Editing a two-helix minibinder against neurotrophin-3

The surface of neurotrophin-3 covered by this binder is a stretch of beta strands and neighbouring loops, rich in aromatic and aliphatic side chains, together with part of the target's N-terminal region. The binder is a 67-residue miniprotein made of two helices joined by a short loop. All structures here are computed, and each effect reflects how a model rates the predicted interface, with nothing measured.

Target sequence: MDTDLLRQQRRYNSPRVLLSDNTPLEPPHRGEYSVCDSESLWVTDKSSAIDIRGHQVTVLGEIKTGNSPVKQYFYETRCKEAKPVKNGCRGIDDKHWNSQCKTSQTYVRALTSENNKLVGWRWIRIDTSCVCALSRKIGRT

Starting binder: SEEERLLRRMFARMFELQALVEDLDRRAAARGASPAEMAARERLKQERWDLTMDFNERNIERALRQQ

Modelled complex:
């Protein structure tokens, strides 16, 4: 199989003009702002997870070689806090809404086992983002 | 080996992508993000996502061959 994915990705996409460097005029600010604050971290010691079928699986934390052990790396993002402002998410009308920042999850491939026997690559759930969840306030008006 | 050099470059790029996204996040927090900046941010996050899974798979499969 001719699958040199790094050659196909070649030099990895770098942003070339993602950061505006044009300075003759500053445009009006019409940008989007985050309603929640998040934090991200590399997780290298995951030991268990829920797979895409909803089953708990063991994540193999170290693969022993003749030299140093090799680890699996997961980049996870979660909410810093459920309420970045006094009454919930930033920018939400708190007269009509309860709001709270909540961590959401996605699936990644990981080398796992079931019952210490069924070693294989499975899709497991990891923390991937922080989103604002809204519920309507009943009877507040 | 060539494979080891490839894995080192992938690993370095994973952290480079983290830094690029963090820079965009800081700029967005200061002044908001344009649609182009939001698209670039999402593209970089997707690249980091794909790269991290590819790195794990290659790095682990290499380690398994060495057992």
């Amino acid at each position: 199989m001719d699958t040199d994915l790094l050659r196909q990705q070649r030099r990895y996409n770098s942003p070339r003009v993602l950061l505006s460097d044009n300075t003759p005029l500053e445009p009006p600010h019409r940008g989007e702002y985050s309603v929640c604050d998040s934090e991200s971290l590399w997780v290298t010691d995951k030991s268990s997870a829920i797979d895409i079928r909803g089953h708990q699986v063991t994540v193999l934390g170290e693969i022993k070689t003749g030299n140093s052990p090799v680890k699996q790396y997961f980049y996870e993002t979660r909410c810093k806090e459920a309420k970045p402002v006094k009454n919930g998410c930033r920018g939400i009308d708190d007269k009509h809404w309860n709001s709270q920042c909540k961590t959401s999850q996605t699936y990644v491939r990981a080398l796992t086992s079931e019952n210490n026997k069924l070693v294989g690559w499975r899709w497991i759930r990891i923390d991937t983002s922080c989103v604002c969840a809204l519920s309507r306030k009943i009877g507040r008006t | 080996s060539e494979e080891e050099r490839l894995l080192r470059r992938m690993f370095a790029r994973m952290f480079e992508l983290q830094a690029l996204v963090e820079d965009l996040d800081r700029r967005a927090a200061a002044r908001g993000a344009s649609p182009a900046e939001m698209a670039a941010r999402e593209r970089l996050k997707q690249e980091r996502w794909d790269l991290t899974m590819d790195f794990n798979e290659r790095n682990i499969e290499r380690a398994l061959r060495q057992q």

Each trial makes an edit in the binder and compares the result with the parent sequence, meaning the best design so far.

1. Problem: D54, in the binder's second helix, has no lasting contact with the target. What does D54F do? Solution: It is expected to hurt badly. F54 finds no partner either, and the binder shifts, with its L64 gaining the target's L111 and its N59 leaving the target's V70. An aromatic ring with nothing to bury against may be a poor substitute for a charge, though the contacts do not explain so large a drop.

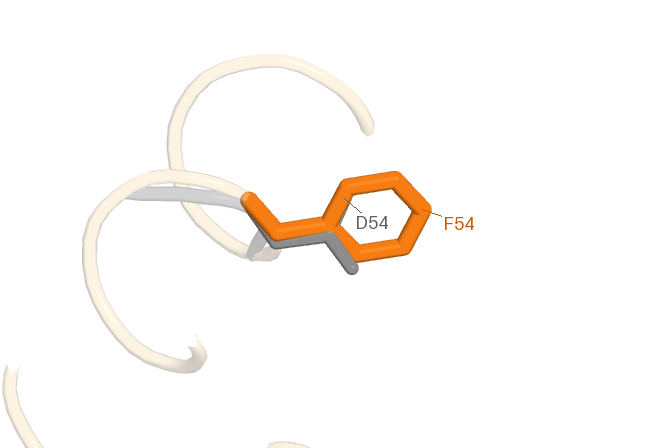
D54F with the old binder overlaid on the new pose, old side chain gray and new one orange; target residues, blue in these close-ups, are too distant to appear. In every panel, a dashed line is a polar contact in that particular model; the description keeps to bonds found in a majority of the models.

2. Problem: M53, also in the second helix, lies against the target's V108 and W123. How does M53F compare? Solution: It scores far below the parent sequence. F53 keeps V108 but loses W123, and the pose moves. Flexible methionine can probably bend to meet both residues in a way that a rigid ring cannot.

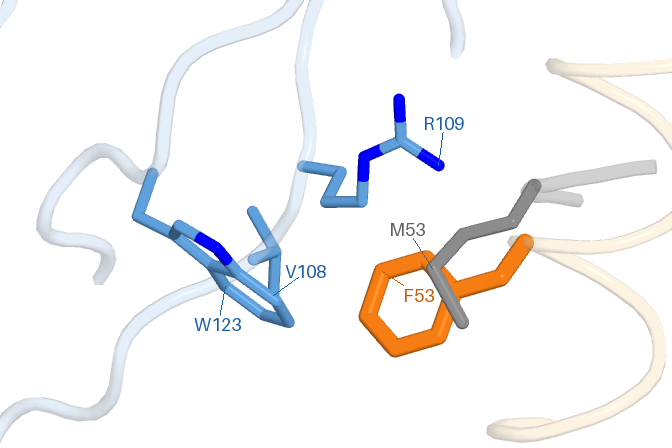
M53F with the target's V108, R109 and W123.

3. Problem: E47L replaces an acidic residue of the second helix that makes no regular target contact. Is the predicted binder stronger or weaker? Solution: It is expected to be much weaker. L47 gains no contact of its own. In the altered pose, the binder's N59 leaves the target's V70, and its Q67 loses a hydrogen bond to the backbone of the target's K64. The binder's E37 also comes near the target's E26, where repulsion between like charges may add to the cost.

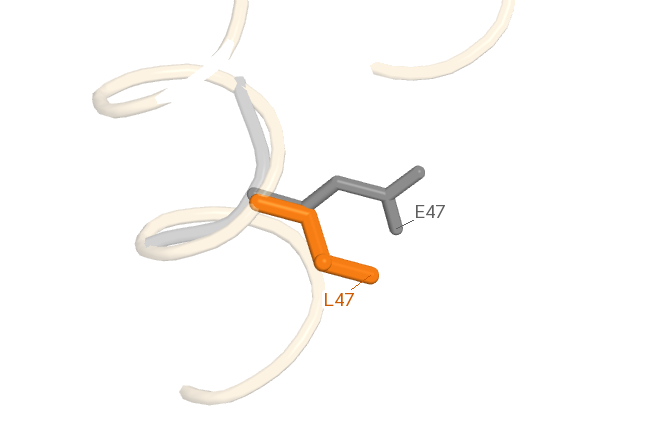
E47L with the old binder overlaid on the new pose and no target residue near enough to draw.

4. Problem: F15, in the binder's first helix, rests on the target's W42. What follows from F15Q? Solution: The variant comes out far behind in the prediction. Q15 does not hold on to W42, the binder moves, and its N56 stops packing against the target's Y73. Aromatic contact with the tryptophan seems to help seat this particular parent sequence.

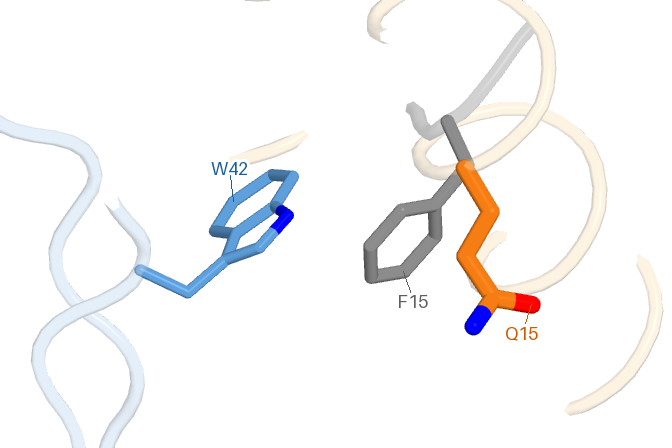
F15Q with the target's W42.

5. Problem: R13, in the first helix, has no persistent partner on the target. What is the effect of R13L? Solution: This edit is expected to hurt a great deal. Yet L13 now touches the target's Y12, the binder's L6 meets the target's Q8 and Y12, and its R9 hydrogen-bonds to that tyrosine's backbone. These gains leave the outcome unexplained, and they show that added contacts need not improve a prediction.

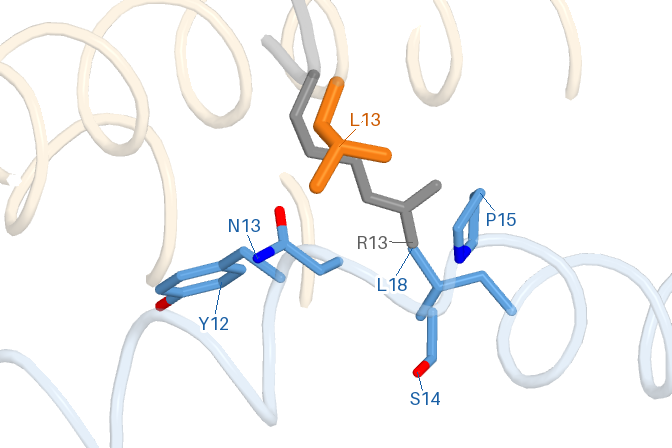
R13L with the target's Y12, N13, S14, P15 and L18.

6. Problem: M10, in the first helix, leans on the target's Y12. How does M10K fare? Solution: It scores below the parent sequence. K10 has no stable contact with the target, and as the pose changes the binder's N59 loses the target's V70 while its L64 gains the target's L111. A charged tip probably prefers water to the tyrosine ring that methionine covered.

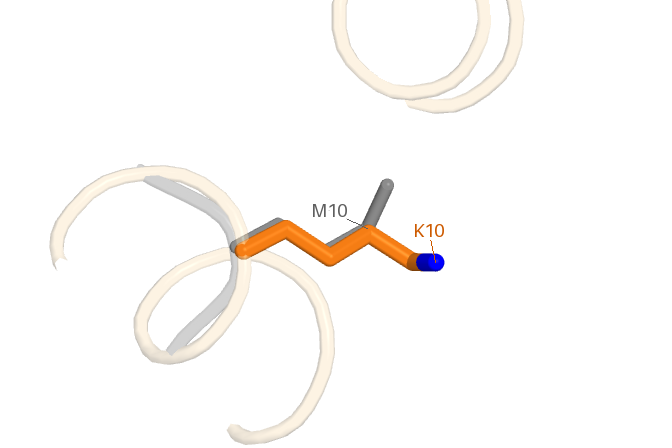
M10K with the old binder overlaid on the new pose and no target residue within drawing range.

7. Problem: E37, early in the second helix, makes no lasting target contact. What happens with E37D, which keeps the charge on a shorter side chain? Solution: The variant comes out ahead in the prediction and becomes the parent sequence. D37 also stays clear of the target, but the binder settles into a different pose. The contacts give no direct reason. One possibility is that aspartate suits the start of a helix, and another is that it holds its charge farther from the target's E26.

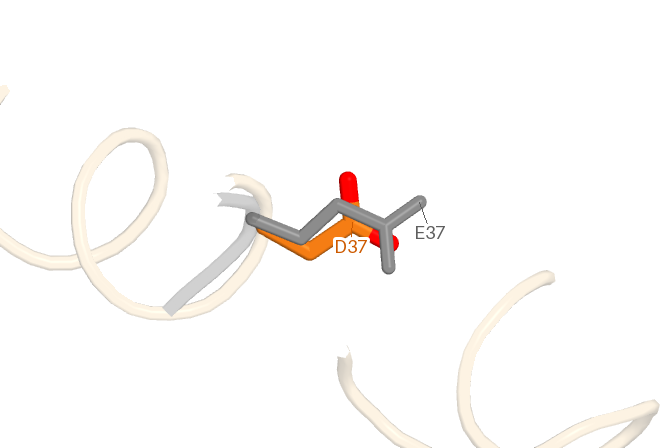
E37D with the old binder overlaid on the new pose and no target residue close enough to show.

8. Problem: In the parent sequence, which now carries D37, W49 of the second helix touches the target's V108. What does W49L bring? Solution: It is expected to give a stronger binder, and L49 is carried forward along with D37. The leucine keeps V108 and also reaches the target's T106. A compact aliphatic side chain probably fits these short, branched strand residues more closely than a broad indole does.

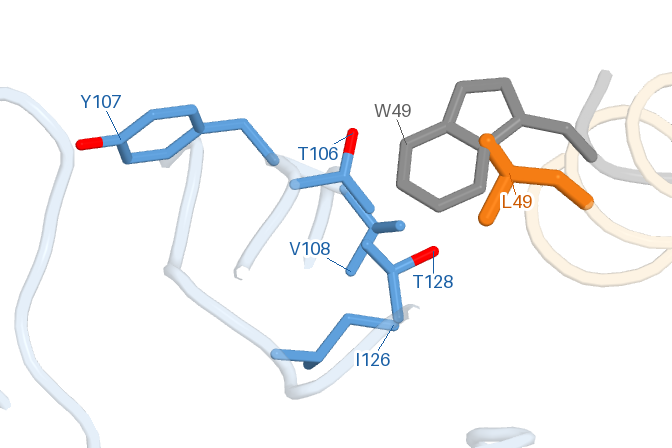
W49L with the target's T106, Y107, V108, I126 and T128.

9. Problem: A12, in the binder's first helix, just grazes the target's Q8. Does A12E change the prediction? Solution: Hardly at all, so the parent sequence stays. E12 lies along Q8 and forms a hydrogen bond with it. Both polar groups could bond to water instead, which may be why pairing them brings no clear gain.

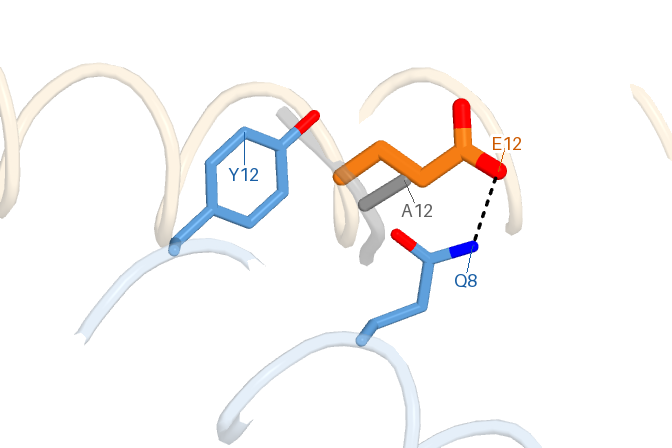
A12E with the target's Q8 and Y12.

10. Problem: M14, in the first helix, sits against the target's W42. Where does M14T land? Solution: It comes out behind in the prediction. T14 still touches W42, but the pose moves: the binder's F11 and T52 lose the target's Y73, and its R48 loses W42. Threonine is short, branched and less at home in a helix, so it may fail to preserve the spacing that these neighbours need.

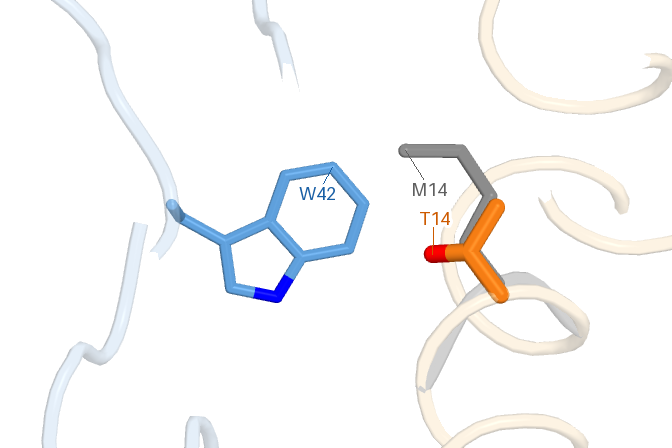
M14T beside the target's W42, with the old binder overlaid on the new pose.

11. Problem: With D37 and L49 in place, the binder's F15 contacts the target's Q9, Y12 and W42. What does F15Q do in this setting? Solution: It scores about level with the parent sequence and is not kept. Q15 gives up these contacts and the pose shifts, with the binder's F11 leaving the target's L5 and its I60 leaving the target's L111. The same edit was very costly in trial 4, so the newer parent sequence appears to depend less on this ring. An edit's effect can change with the rest of the design.

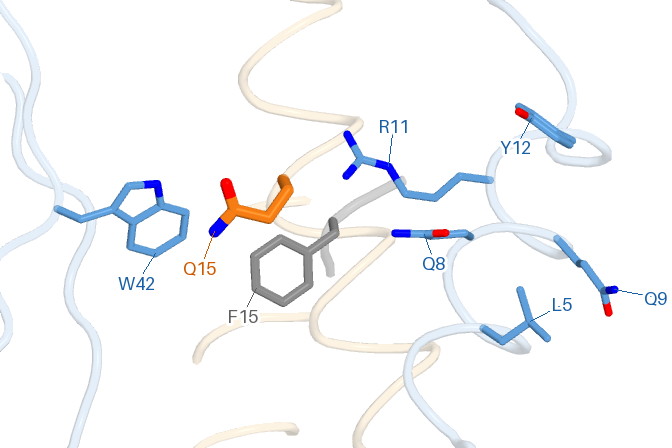
F15Q with the target's L5, Q8, Q9, R11, Y12 and W42.

12. Problem: N56, in the second helix, nestles against the target's Q72 and hydrogen-bonds to the backbone of the target's Y73. What is the result of N56Y? Solution: The variant is expected to be a far weaker binder. The model cannot place it on the target with confidence, so its contacts are unknown. A small amide suits a close approach to the target's backbone, and tyrosine probably both breaks that bond and crowds the site.

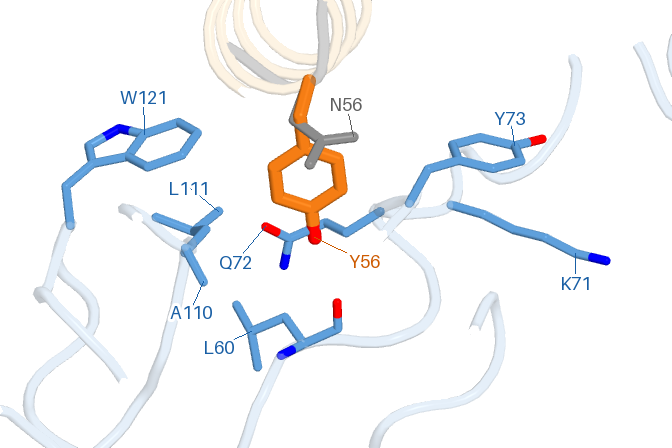
N56Y overlaid on the parent sequence's pose, with target residues including Q72, Y73, L111 and W121.

13. Problem: F11, in the first helix, touches the target's M1, L5 and Y73. How does F11M score? Solution: It finishes roughly even with the parent sequence, which is retained. M11 keeps Y73 but lets go of M1 and L5, and the binder's A63 loses the target's T65. A nonpolar side chain on Y73 seems sufficient, with the target's N-terminal residues adding little.

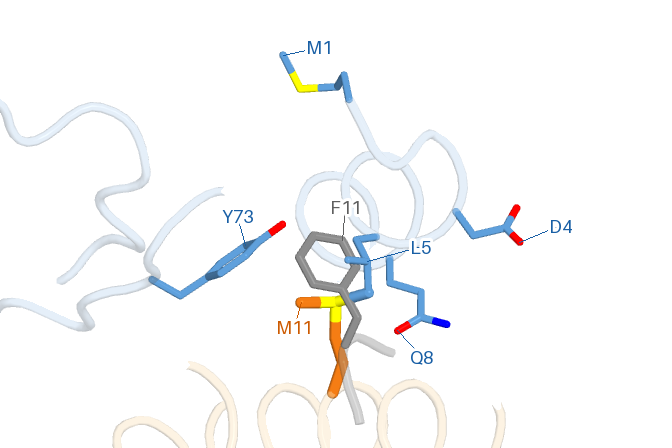
F11M with the target's M1, D4, L5, Q8 and Y73.

14. Problem: R8, in the first helix, forms a salt bridge with the target's D4. Does R8H matter? Solution: It is expected neither to help nor to hurt appreciably, and it is set aside. H8 trades the salt bridge for contact with the target's M1. A charge pair so near the target's chain end is probably exposed and worth little.

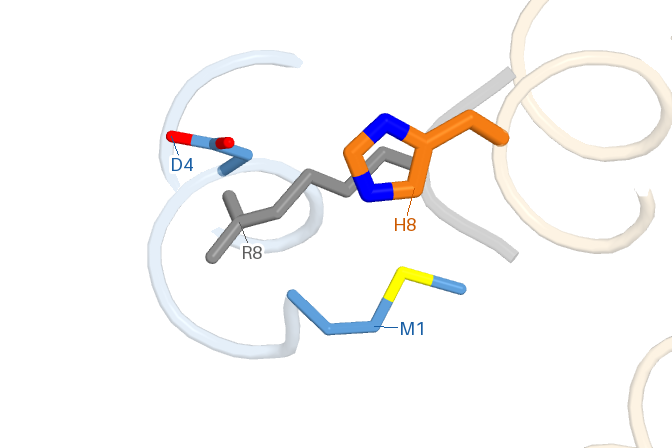
R8H with the target's M1 and D4.

15. Problem: R26, late in the binder's first helix, lies alongside the target's R16. What comes of R26Y? Solution: The prediction is essentially unchanged, and so is the parent sequence. Y26 touches the target's L18 instead. Farther off, the binder's E61 gains a hydrogen bond to the target's W121, while its I60 loses the target's L111. These exchanges may simply offset one another.

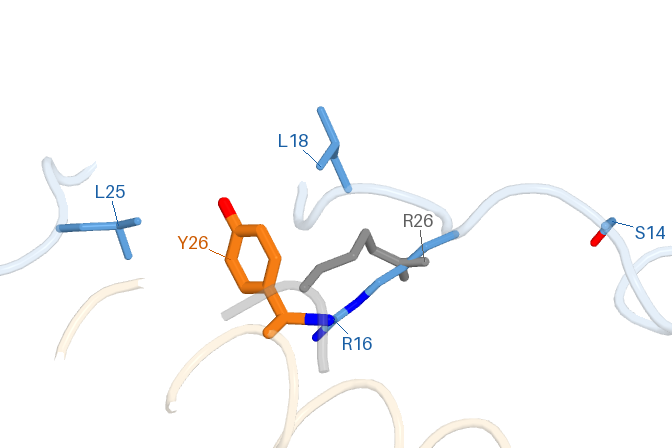
R26Y with the target's S14, R16, L18 and L25.

16. Problem: E16, in the first helix, has no consistent contact with the target. What does E16L do? Solution: It scores about the same as the parent sequence and is not adopted. L16 finds no partner either. The binder's E57 loses its salt bridge to the target's R109 and its A63 loses the target's T65, which suggests that neither contact is essential.

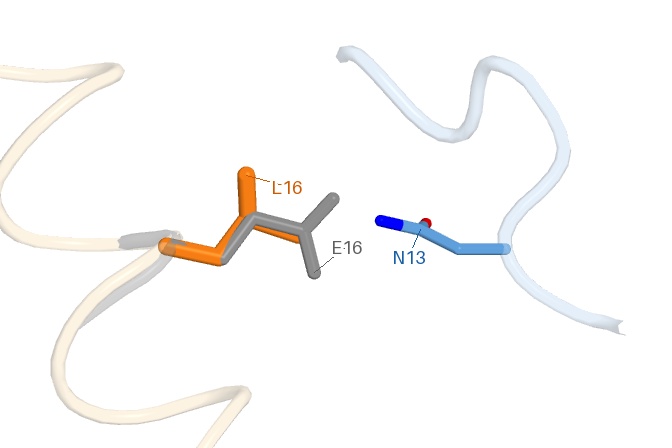
E16L near the target's N13, with the old binder overlaid on the new pose.

17. Problem: E57, in the second helix, pairs with the target's R109 in a salt bridge and rests against the target's W121. How does E57Q compare? Solution: The two come out nearly level in the prediction, and E57 stays. Q57 loses the salt bridge but remains against W121. As in trial 16, the charge pair looks dispensable, and the similarly shaped glutamine probably covers the tryptophan just as well.

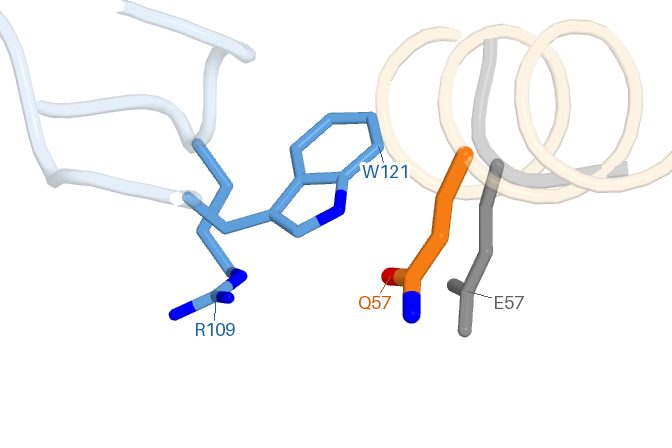
E57Q with the target's R109 and W121.

18. Problem: M38, early in the second helix, touches the target's E32. What is the effect of M38Q? Solution: The variant is expected to bind about as well as the parent sequence and does not replace it. Q38 hydrogen-bonds to E32. Elsewhere the binder's I60 exchanges the target's L111 for V70, and its Q67 meets the target's I63. The acidic loop residue seems to accept either a nonpolar neighbour or a polar one.

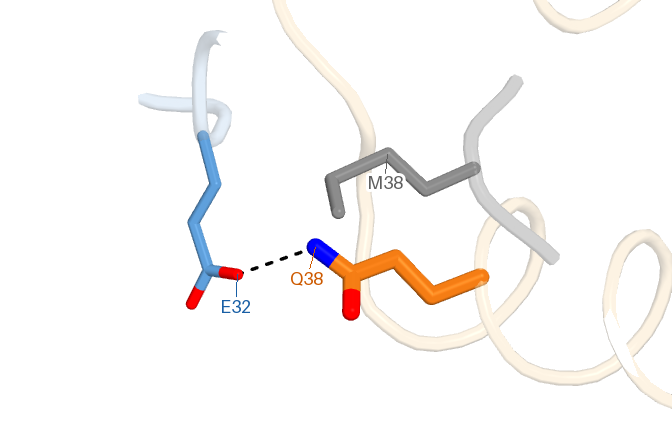
M38Q with the target's E32.

The best design overall is E37D/W49L. It scores far above the starting binder, and its interface is predicted with confidence.

Final binder: SEEERLLRRMFARMFELQALVEDLDRRAAARGASPADMAARERLKQERLDLTMDFNERNIERALRQQ

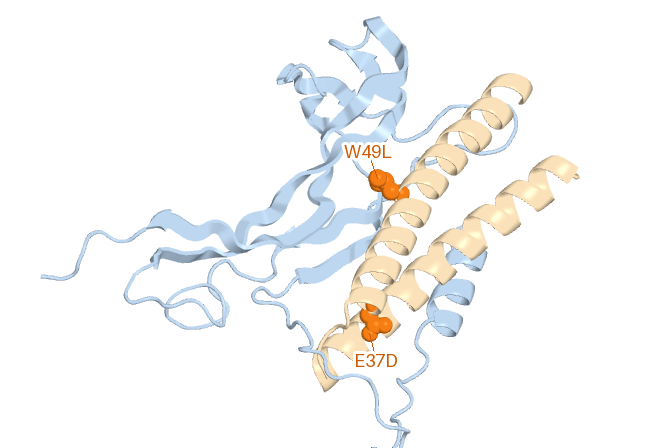
The final complex, with the target pale blue, the binder pale orange and the edited side chains D37 and L49 as orange spheres.

For this target, the predictions favor well-fitted side chains along the strands. On the binder's second helix, that means a compact leucine at 49 against the target's T106 and V108, a flexible methionine at 53 reaching the target's V108 and W123, and a small amide at 56 bonded to the backbone of the target's Y73. On the first helix, methionine at 14 is preferred to threonine beside the target's W42. The binder's Q18 and R48 also meet the target's W42 and Y75, and its I60 sits among the target's I63, Q72, L111 and W121, though no trial edits these positions. Away from direct contact, aspartate is favored over glutamate at 37.

The predictions are more tolerant at binder positions 8, 11, 12, 16, 26, 38 and 57, where making a hydrogen bond or giving up a salt bridge changes little. F15 matters in the starting design but much less once D37 and L49 are present. The edits to avoid are aromatic rings at 53 and 56 and threonine at 14 and, judging from the starting design, lysine at 10 and hydrophobic replacements for the charged R13, E47 and D54.